The target is the preprotein translocase subunit SecB from Flavobacteriaceae.

Target sequence: MDKENKKLDIDIRYANINVSKFSQFDLKDEFDKESKPLVNFNSNFQFKVFPDKEMITCIVSVNVSIIETGESFCELNVENEFEIKPLAKIVKIEAEDKHNVPTEILRTIVSLSVSTVRGILYEKSKGSIIQGEVYPLINPMSLFEKKN

Starting minibinder sequence: MKKKEVIDVQIFNFKISDGGDPYELSDDLSKSYFEDPNGDYYEYMELIDREEIEDEDGDKWLRSVYDVIRVTNQ

Predicted complex (target, then binder):
């Protein structure tokens, strides 16, 4: 009996991207634009799972704030829609509106969603005090296998 | 000689009720890694704080705070 053959055989497709919110706020304090302030990226990830439609939506909400003052500089909400085939077969419904999705799938979805948000935030922040800041990379650790 | 410095802070919140395991996702992000193509440095995230929080609507989130650490090789 081969225990190592239990792999998820799924297809993931990026179906849609929707920027549902972008706001940029004036700061009370003047920062030296040439010194670039330290920023804090606060990211919310919410998943909506639709097994019958073979869809998962990853909603990413990012708040960029100035660490020194705590002031919010901008907010960005992006809804990332993915087709996952098959989905209903691999999802456990544990309660009303609670779905147990394998973490490997959610990790992939987060990585793809973050890449999208990075590009959108970079473009939307042009001409601001955070121009050129890149929302940090999320790189799966699959490249760091240990072998005996 | 290697030099470590914190270059950024990231906060990731995973909604607890959505499915999946938010603690496992939070741990996976602490394994995030970037290597400069020129080989001058690499960067990773180090989990420095983690707590369950409740927002104004009563929704619960796993809040994870990460330092982004750059390691420069001499």
């Amino acid at each position: 009996m081969d225990k190592e053959n239990k792999k998820l055989d799924i297809d993931i497709r990026y179906a849609n991207i929707n920027v549902s919110k972008f706001s940029q706020f004036d700061l009370k304090d003047e920062f030296d634009k040439e010194s670039k302030p330290l920023v804090n990226f606060n990211s919310n990830f919410q998943f909506k799972v639709f097994p019958d439609k073979e869809m998962i939506t990853c909603i990413v909400s990012v708040n960029v704030s100035i660490i020194e003052t705590g002031e919010s500089f901008c907010e960005l909400n992006v809804e990332n829609e993915f087709e996952i085939k098959p989905l209903a077969k691999i999802v456990k419904i544990e309660a009303e509106d609670k779905h147990n999705v394998p973490t490997e799938i959610l990790r992939t979805i987060v990585s793809l969603s973050v890449s999208t948000v990075r590009g959108i935030l970079y473009e939307k922040s042009k001409g601001s005090i955070i121009q050129g800041e890149v929302y940090p990379l999320i790189n799966p650790m699959s490249l760091f296998e240990k072998k005996n | 000689m290697k030099k470590k410095e914190v270059i950024d802070v990231q906060i990731f919140n995973f909604k607890i009720s959505d499915g999946g395991d938010p603690y496992e996702l939070s741990d996976d992000l602490s394994k995030s890694y970037f290597e400069d193509p020129n080989g001058d440095y690499y960067e990773y995230m180090e989990l420095i704080d983690r707590e369950e929080i409740e927002d104004e609507d009563g929704d619960k989130w796993l809040r994870s705070v990460y330092d982004v650490i750059r390691v420069t090789n001499q």

All structures and binding outcomes here are computed predictions, and none comes from an experiment.

What happens with L25G, when L25 in the binder's first helix rests against target residues F47, T103, L106 and R107? The variant is predicted to bind worse, so the starting design remains the incumbent, the best design so far. G25 makes no lasting contact, and the binder shifts. Glycine probably leaves a nonpolar patch uncovered, and it may also loosen the helix.

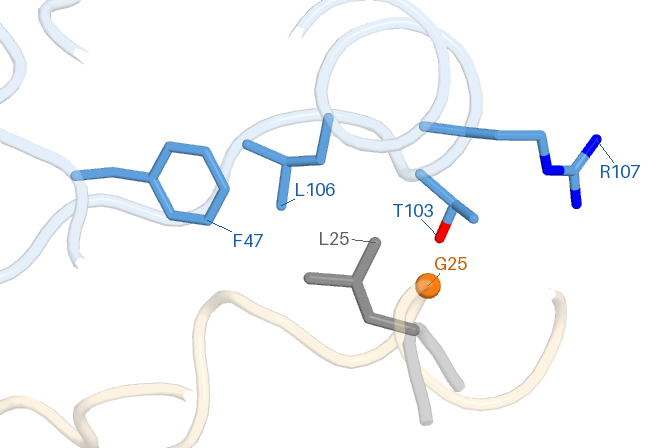
Binder substitution L25G, with the old side chain in gray, the new residue in orange, and target residues F47, T103, L106 and R107 in blue. Throughout, dashed lines are the polar contacts of just the one model drawn; the description keeps to bonds found in a majority of the models.

How do N13E and K15I fare together on the binder's first strand? N13 hydrogen-bonds to target N42 and N44 and pairs its backbone with S43 and F45, while binder K15 pairs with target F45 and lies against Q46. Predicted affinity falls sharply, and no reliable bound arrangement emerges. Disruption of the asparagine's hydrogen bonds is a plausible cause, though the two substitutions cannot be separated.

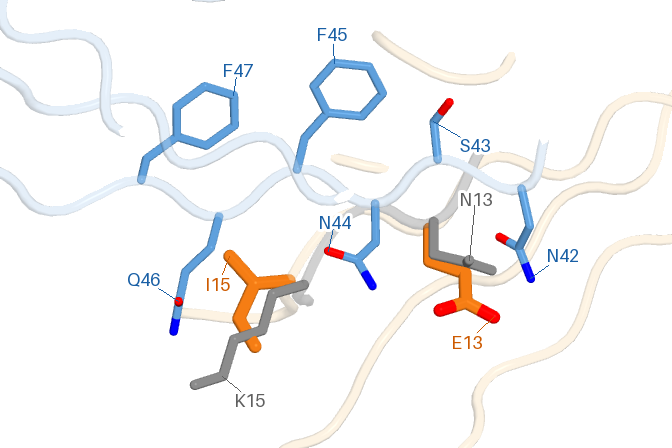
Binder substitutions N13E and K15I beside target residues N42 through F47.

What does N13Y do alone, replacing that same amide next to target N42, S43 and N44? It ranks far worse, and the binder cannot be placed with confidence. Asparagine both donates and accepts hydrogen bonds close to the backbone, a geometry that a bulky tyrosine probably cannot reproduce.

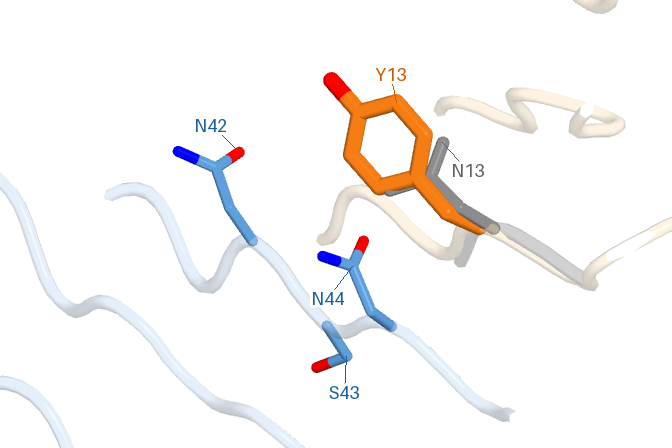
Binder substitution N13Y with target N42, S43 and N44.

What about F14A with L25F? On the first strand, F14 touches target F45, while binder L25 covers the target patch around F47 and L106. The pair is computed to be strongly unfavorable, leaving no trustworthy complex to inspect. Removing one ring may open a cavity and adding another may crowd the helix, but either could be responsible.

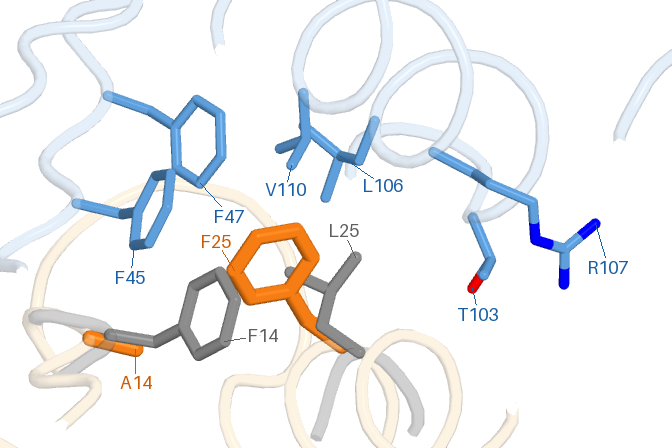
Binder substitutions F14A and L25F among target F45, F47, T103, L106, R107 and V110.

Where do V9I and Y33H lead? V9, on the first strand, only grazes target V39, N40 and F41, and the binder's loop residue Y33 brushes target N139 and M141. This variant is predicted to bind better and becomes the incumbent. I9 forms backbone hydrogen bonds with target V39 and F41 and contacts N40 and I67. Binder H33 makes a backbone hydrogen bond to target S142 and meets L143, while binder S32 settles against target I138. Longer strand pairing or a better seated loop could explain the gain.

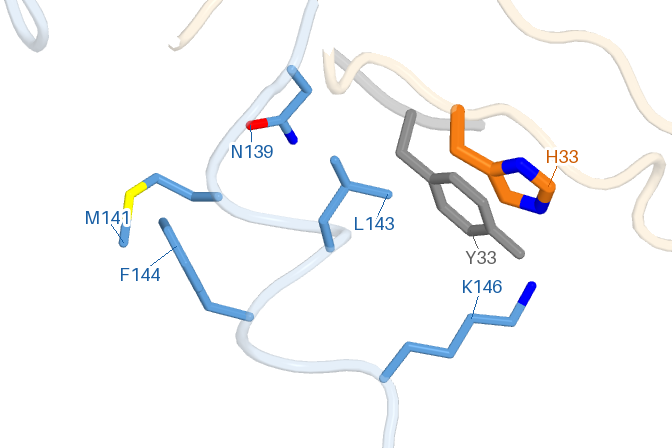
Binder substitution Y33H near target N139, M141, L143, F144 and K146.

How does the first strand respond to Q10V, where glutamine leans on target P136? The variant ranks about the same, and the incumbent stays. Valine still reaches P136. The binder shifts, losing the backbone bond from its I11 to target F41 and rearranging its loop's bonds near target H99 and V101. The glutamine amide seems dispensable, or the gains and losses may cancel.

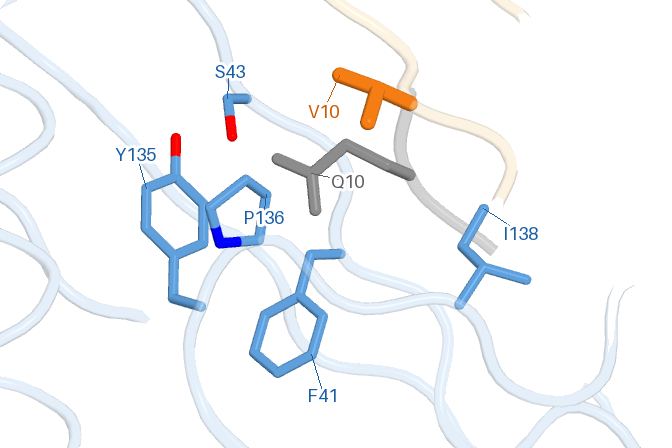
Binder substitution Q10V with target F41, S43, Y135, P136 and I138.

What follows from I9E, given that isoleucine pairs with target V39 and F41 and touches N40 and I67? Predicted affinity rises, and E9 is carried forward. Yet the glutamate only skims target N40, and its backbone pairing is gone. In the shifted complex, binder G20 bonds to target H99 instead of V101, binder D28 gains target T103, and binder D21 and S32 lose contacts. These changes do not readily explain the improvement.

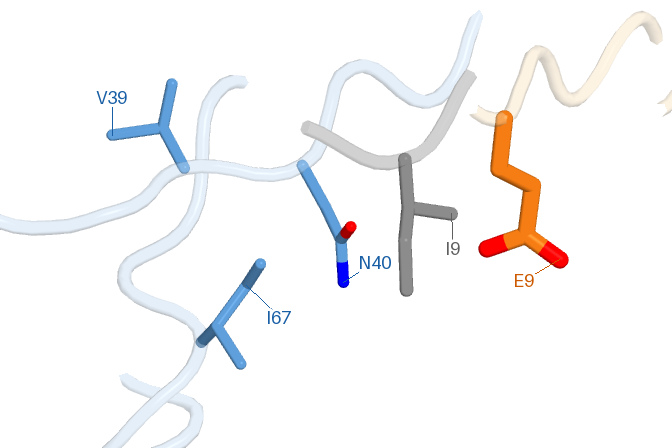
Binder substitution I9E beside target V39, N40 and I67.

How does N13D combine with L25F? The asparagine bonds to target N42 and N44, and the leucine sits against target F47, T103, L106 and R107. The variant ranks far worse, with no dependable binding mode. Aspartate matches asparagine in size but adds charge and lacks its side-chain hydrogen-bond donor. That may matter, although the phenylalanine could also account for the loss.

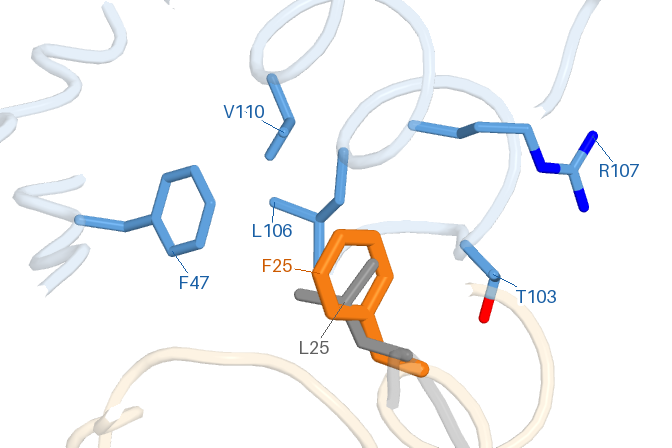
Binder substitution L25F with target F47, T103, L106, R107 and V110.

What is the effect of D21V, at a binder loop position in only faint contact with target N100 and T103? It is predicted to bind far worse, and its placement on the target becomes uncertain. Such light contacts do not explain so large a drop. Aspartate often stabilizes turns and helix starts, so it may be shaping the binder's approach to its first helix.

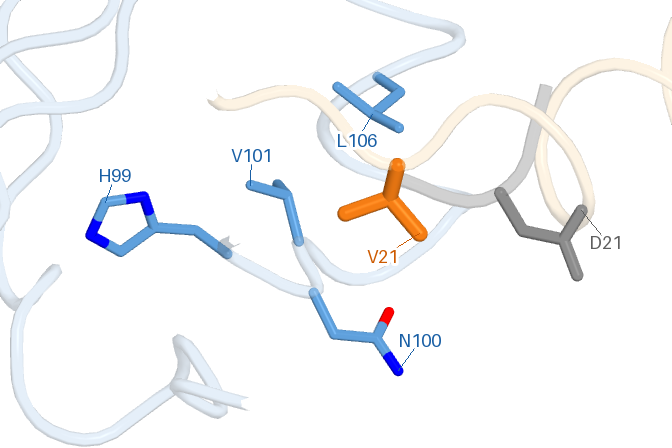
Binder substitution D21V near target H99, N100, V101 and L106.

And L25F by itself, on the target patch of F47, T103, L106 and R107? Predicted affinity falls steeply. The ring reaches the same residues as leucine, but binder D28 loses target T103 and binder L29 loses target V110, even as binder D18 gains target Q46. The larger side chain probably keeps the rest of the helix from seating properly. With glycine also unfavorable, the site appears selective for size and shape.

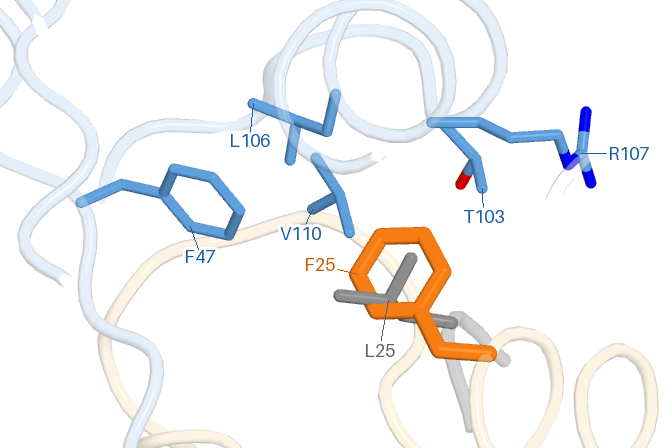
Binder substitution L25F against target F47, T103, L106, R107 and V110.

What comes of E24Q with H33W? In the helix, E24 touches and hydrogen-bonds to target T103, while binder H33 now just brushes target N139. The pair is computed to be unfavorable. Q24 keeps the contact without the hydrogen bond, and W33 makes a backbone bond to target N139 and lies against L143. Binder E9 regains pairing with target F41, but binder D8 comes close to the similarly charged target E133. That repulsion may contribute, though neither substitution can be singled out.

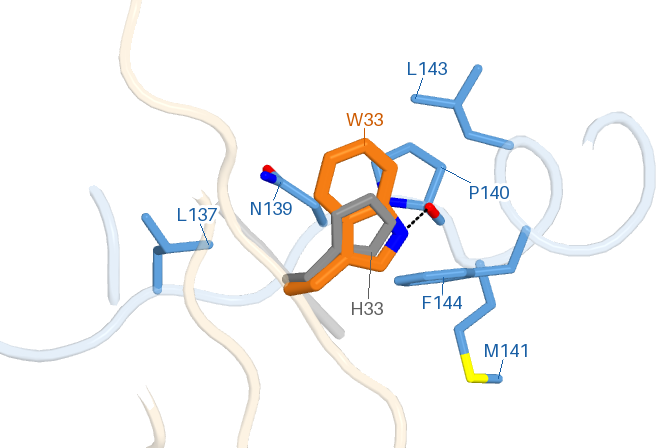
Binder substitution H33W, with the old binder overlaid on the new pose, near target L137, N139, M141 and L143.

How do F12M and E24R compare with the incumbent, whose strand residue F12 lies on target S43 and F45 and whose E24 bonds to target T103? The variant ranks far worse. The binder moves, M12 contacts target F45 and I138, and R24 finds no stable partner. Arginine may be unwelcome near the positive target R107, or flexible methionine may be a poor replacement for a flat ring.

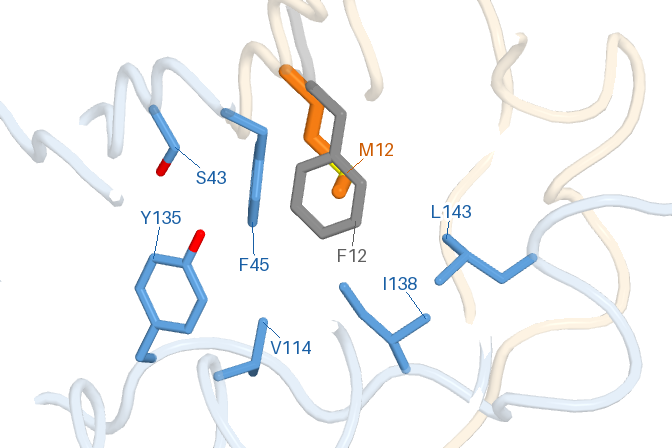
Binder substitution F12M among target S43, F45, V114, Y135, I138 and L143.

What if F12W, at that same contact with target S43 and F45, accompanies L25T, at the contact with target F47 and its neighbors? Binding is predicted to be far worse, and no convincing complex forms. Tryptophan may be too large, while threonine is shorter, more polar and less suited to a helix than leucine. Their separate effects are unknown.

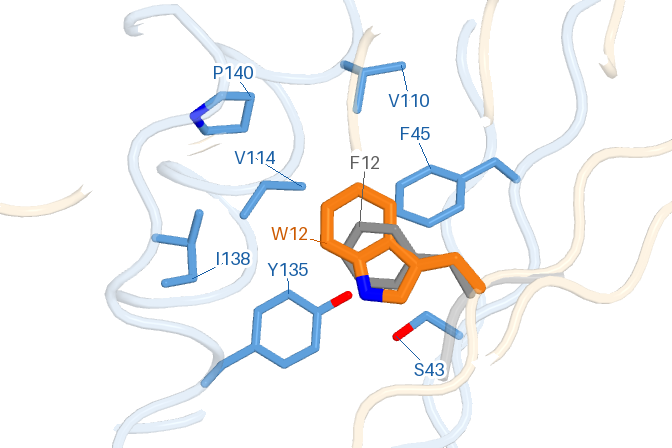
Binder substitution F12W with target S43, F45, V110, V114, Y135 and I138.

What do D8N and E24L bring? D8, on the first strand, scarcely reaches target P136, and binder E24 still hydrogen-bonds to target T103. The variant ranks better and takes over as the incumbent. With the binder repositioned, N8 rests against target V39 and F41, and binder E9 pairs its backbone with both. L24 keeps contact with target T103, so the hydrogen bond there is apparently not essential. Removing a negative charge may help the strand close against the target, and leucine suits a helix, but neither substitution earns the credit alone.

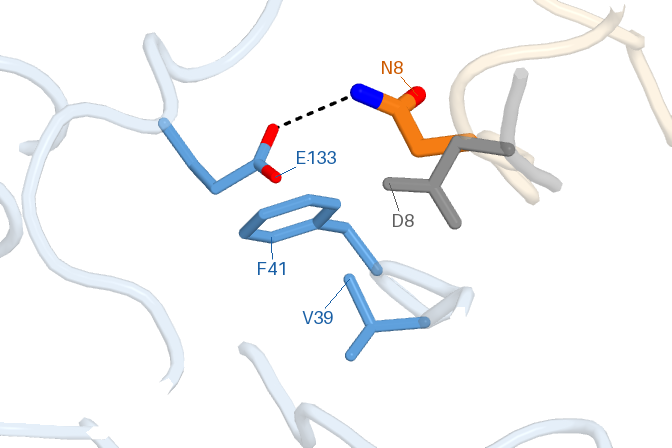
Binder substitution D8N, with the old binder overlaid on the new pose, beside target V39, F41 and E133.

What happens when H33Y restores the original loop residue, where histidine lightly touches target L137, I138 and N139? The substitution is computed to be strongly unfavorable. Y33 only grazes target L137, binder K31 gains a backbone bond to target N139, and binder N8 loses target V39. Histidine is favored in this background, perhaps through an indirect effect on how the binder sits, since the local contacts explain little.

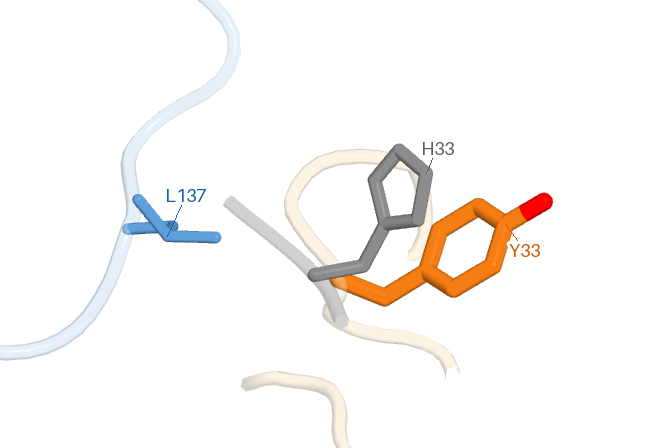
Binder substitution H33Y next to target L137.

How does G20F fare alongside W61L? The loop glycine lies at the edge of contact with target N100, V101, T103 and L106, and W61, on the binder's third strand, covers target N44 and Q46. Predicted affinity drops greatly, and the bound arrangement is unresolved. The loop may need glycine's flexibility, or leucine may cover too little of the surface that tryptophan did.

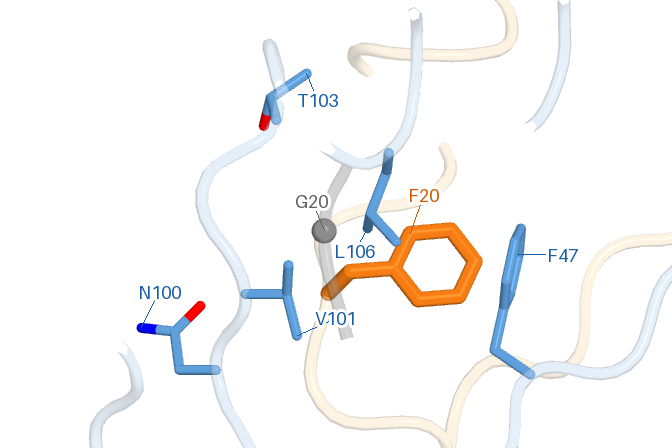
Binder substitution G20F near target F47, N100, V101, T103 and L106.

The best design overall carries D8N, V9E, E24L and Y33H. It is predicted to bind far better than the starting design, and its interface is modelled with confidence.

Final sequence: MKKKEVINEQIFNFKISDGGDPYLLSDDLSKSHFEDPNGDYYEYMELIDREEIEDEDGDKWLRSVYDVIRVTNQ

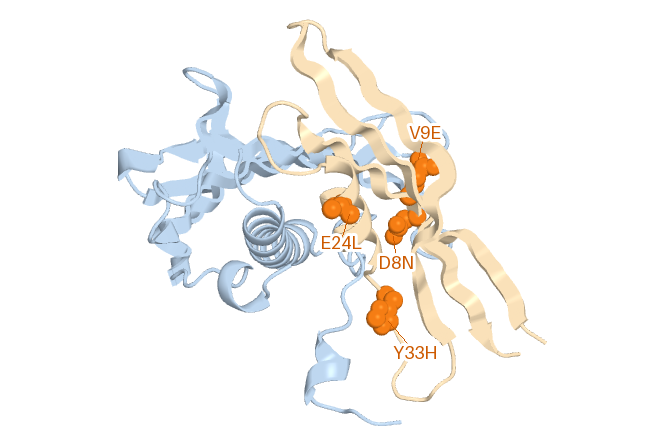
The whole final complex, with the target in pale blue, the binder in pale orange, and side chains that differ from the start as orange spheres.

Against this target, the predictions favor a binder strand whose positions 9, 11, 13 and 15 pair through the backbone with target V39, F41, S43 and F45. Binder position 13 is best kept as asparagine, whose small amide bonds to target N42 and N44. The binder's aromatic F12 and F14 cover target F45, and its W61 covers target N44 and Q46, though these three are only ever replaced alongside other substitutions.

On the binder's helix, the predictions favor leucine at 25 against target F47, T103, L106 and R107. Nearby, binder D28 forms a salt bridge with target R107, and binder L29 meets target F45, V110 and V114. Elsewhere on the binder, they favor E9, D21, H33 and the uncharged pair N8 and L24, while position 10 accepts glutamine or valine. The changes to avoid are a bulky ring at 13, glycine or phenylalanine at 25, valine at 21 and tyrosine at 33. As those last two show, a loop residue with little target contact is not necessarily free to change.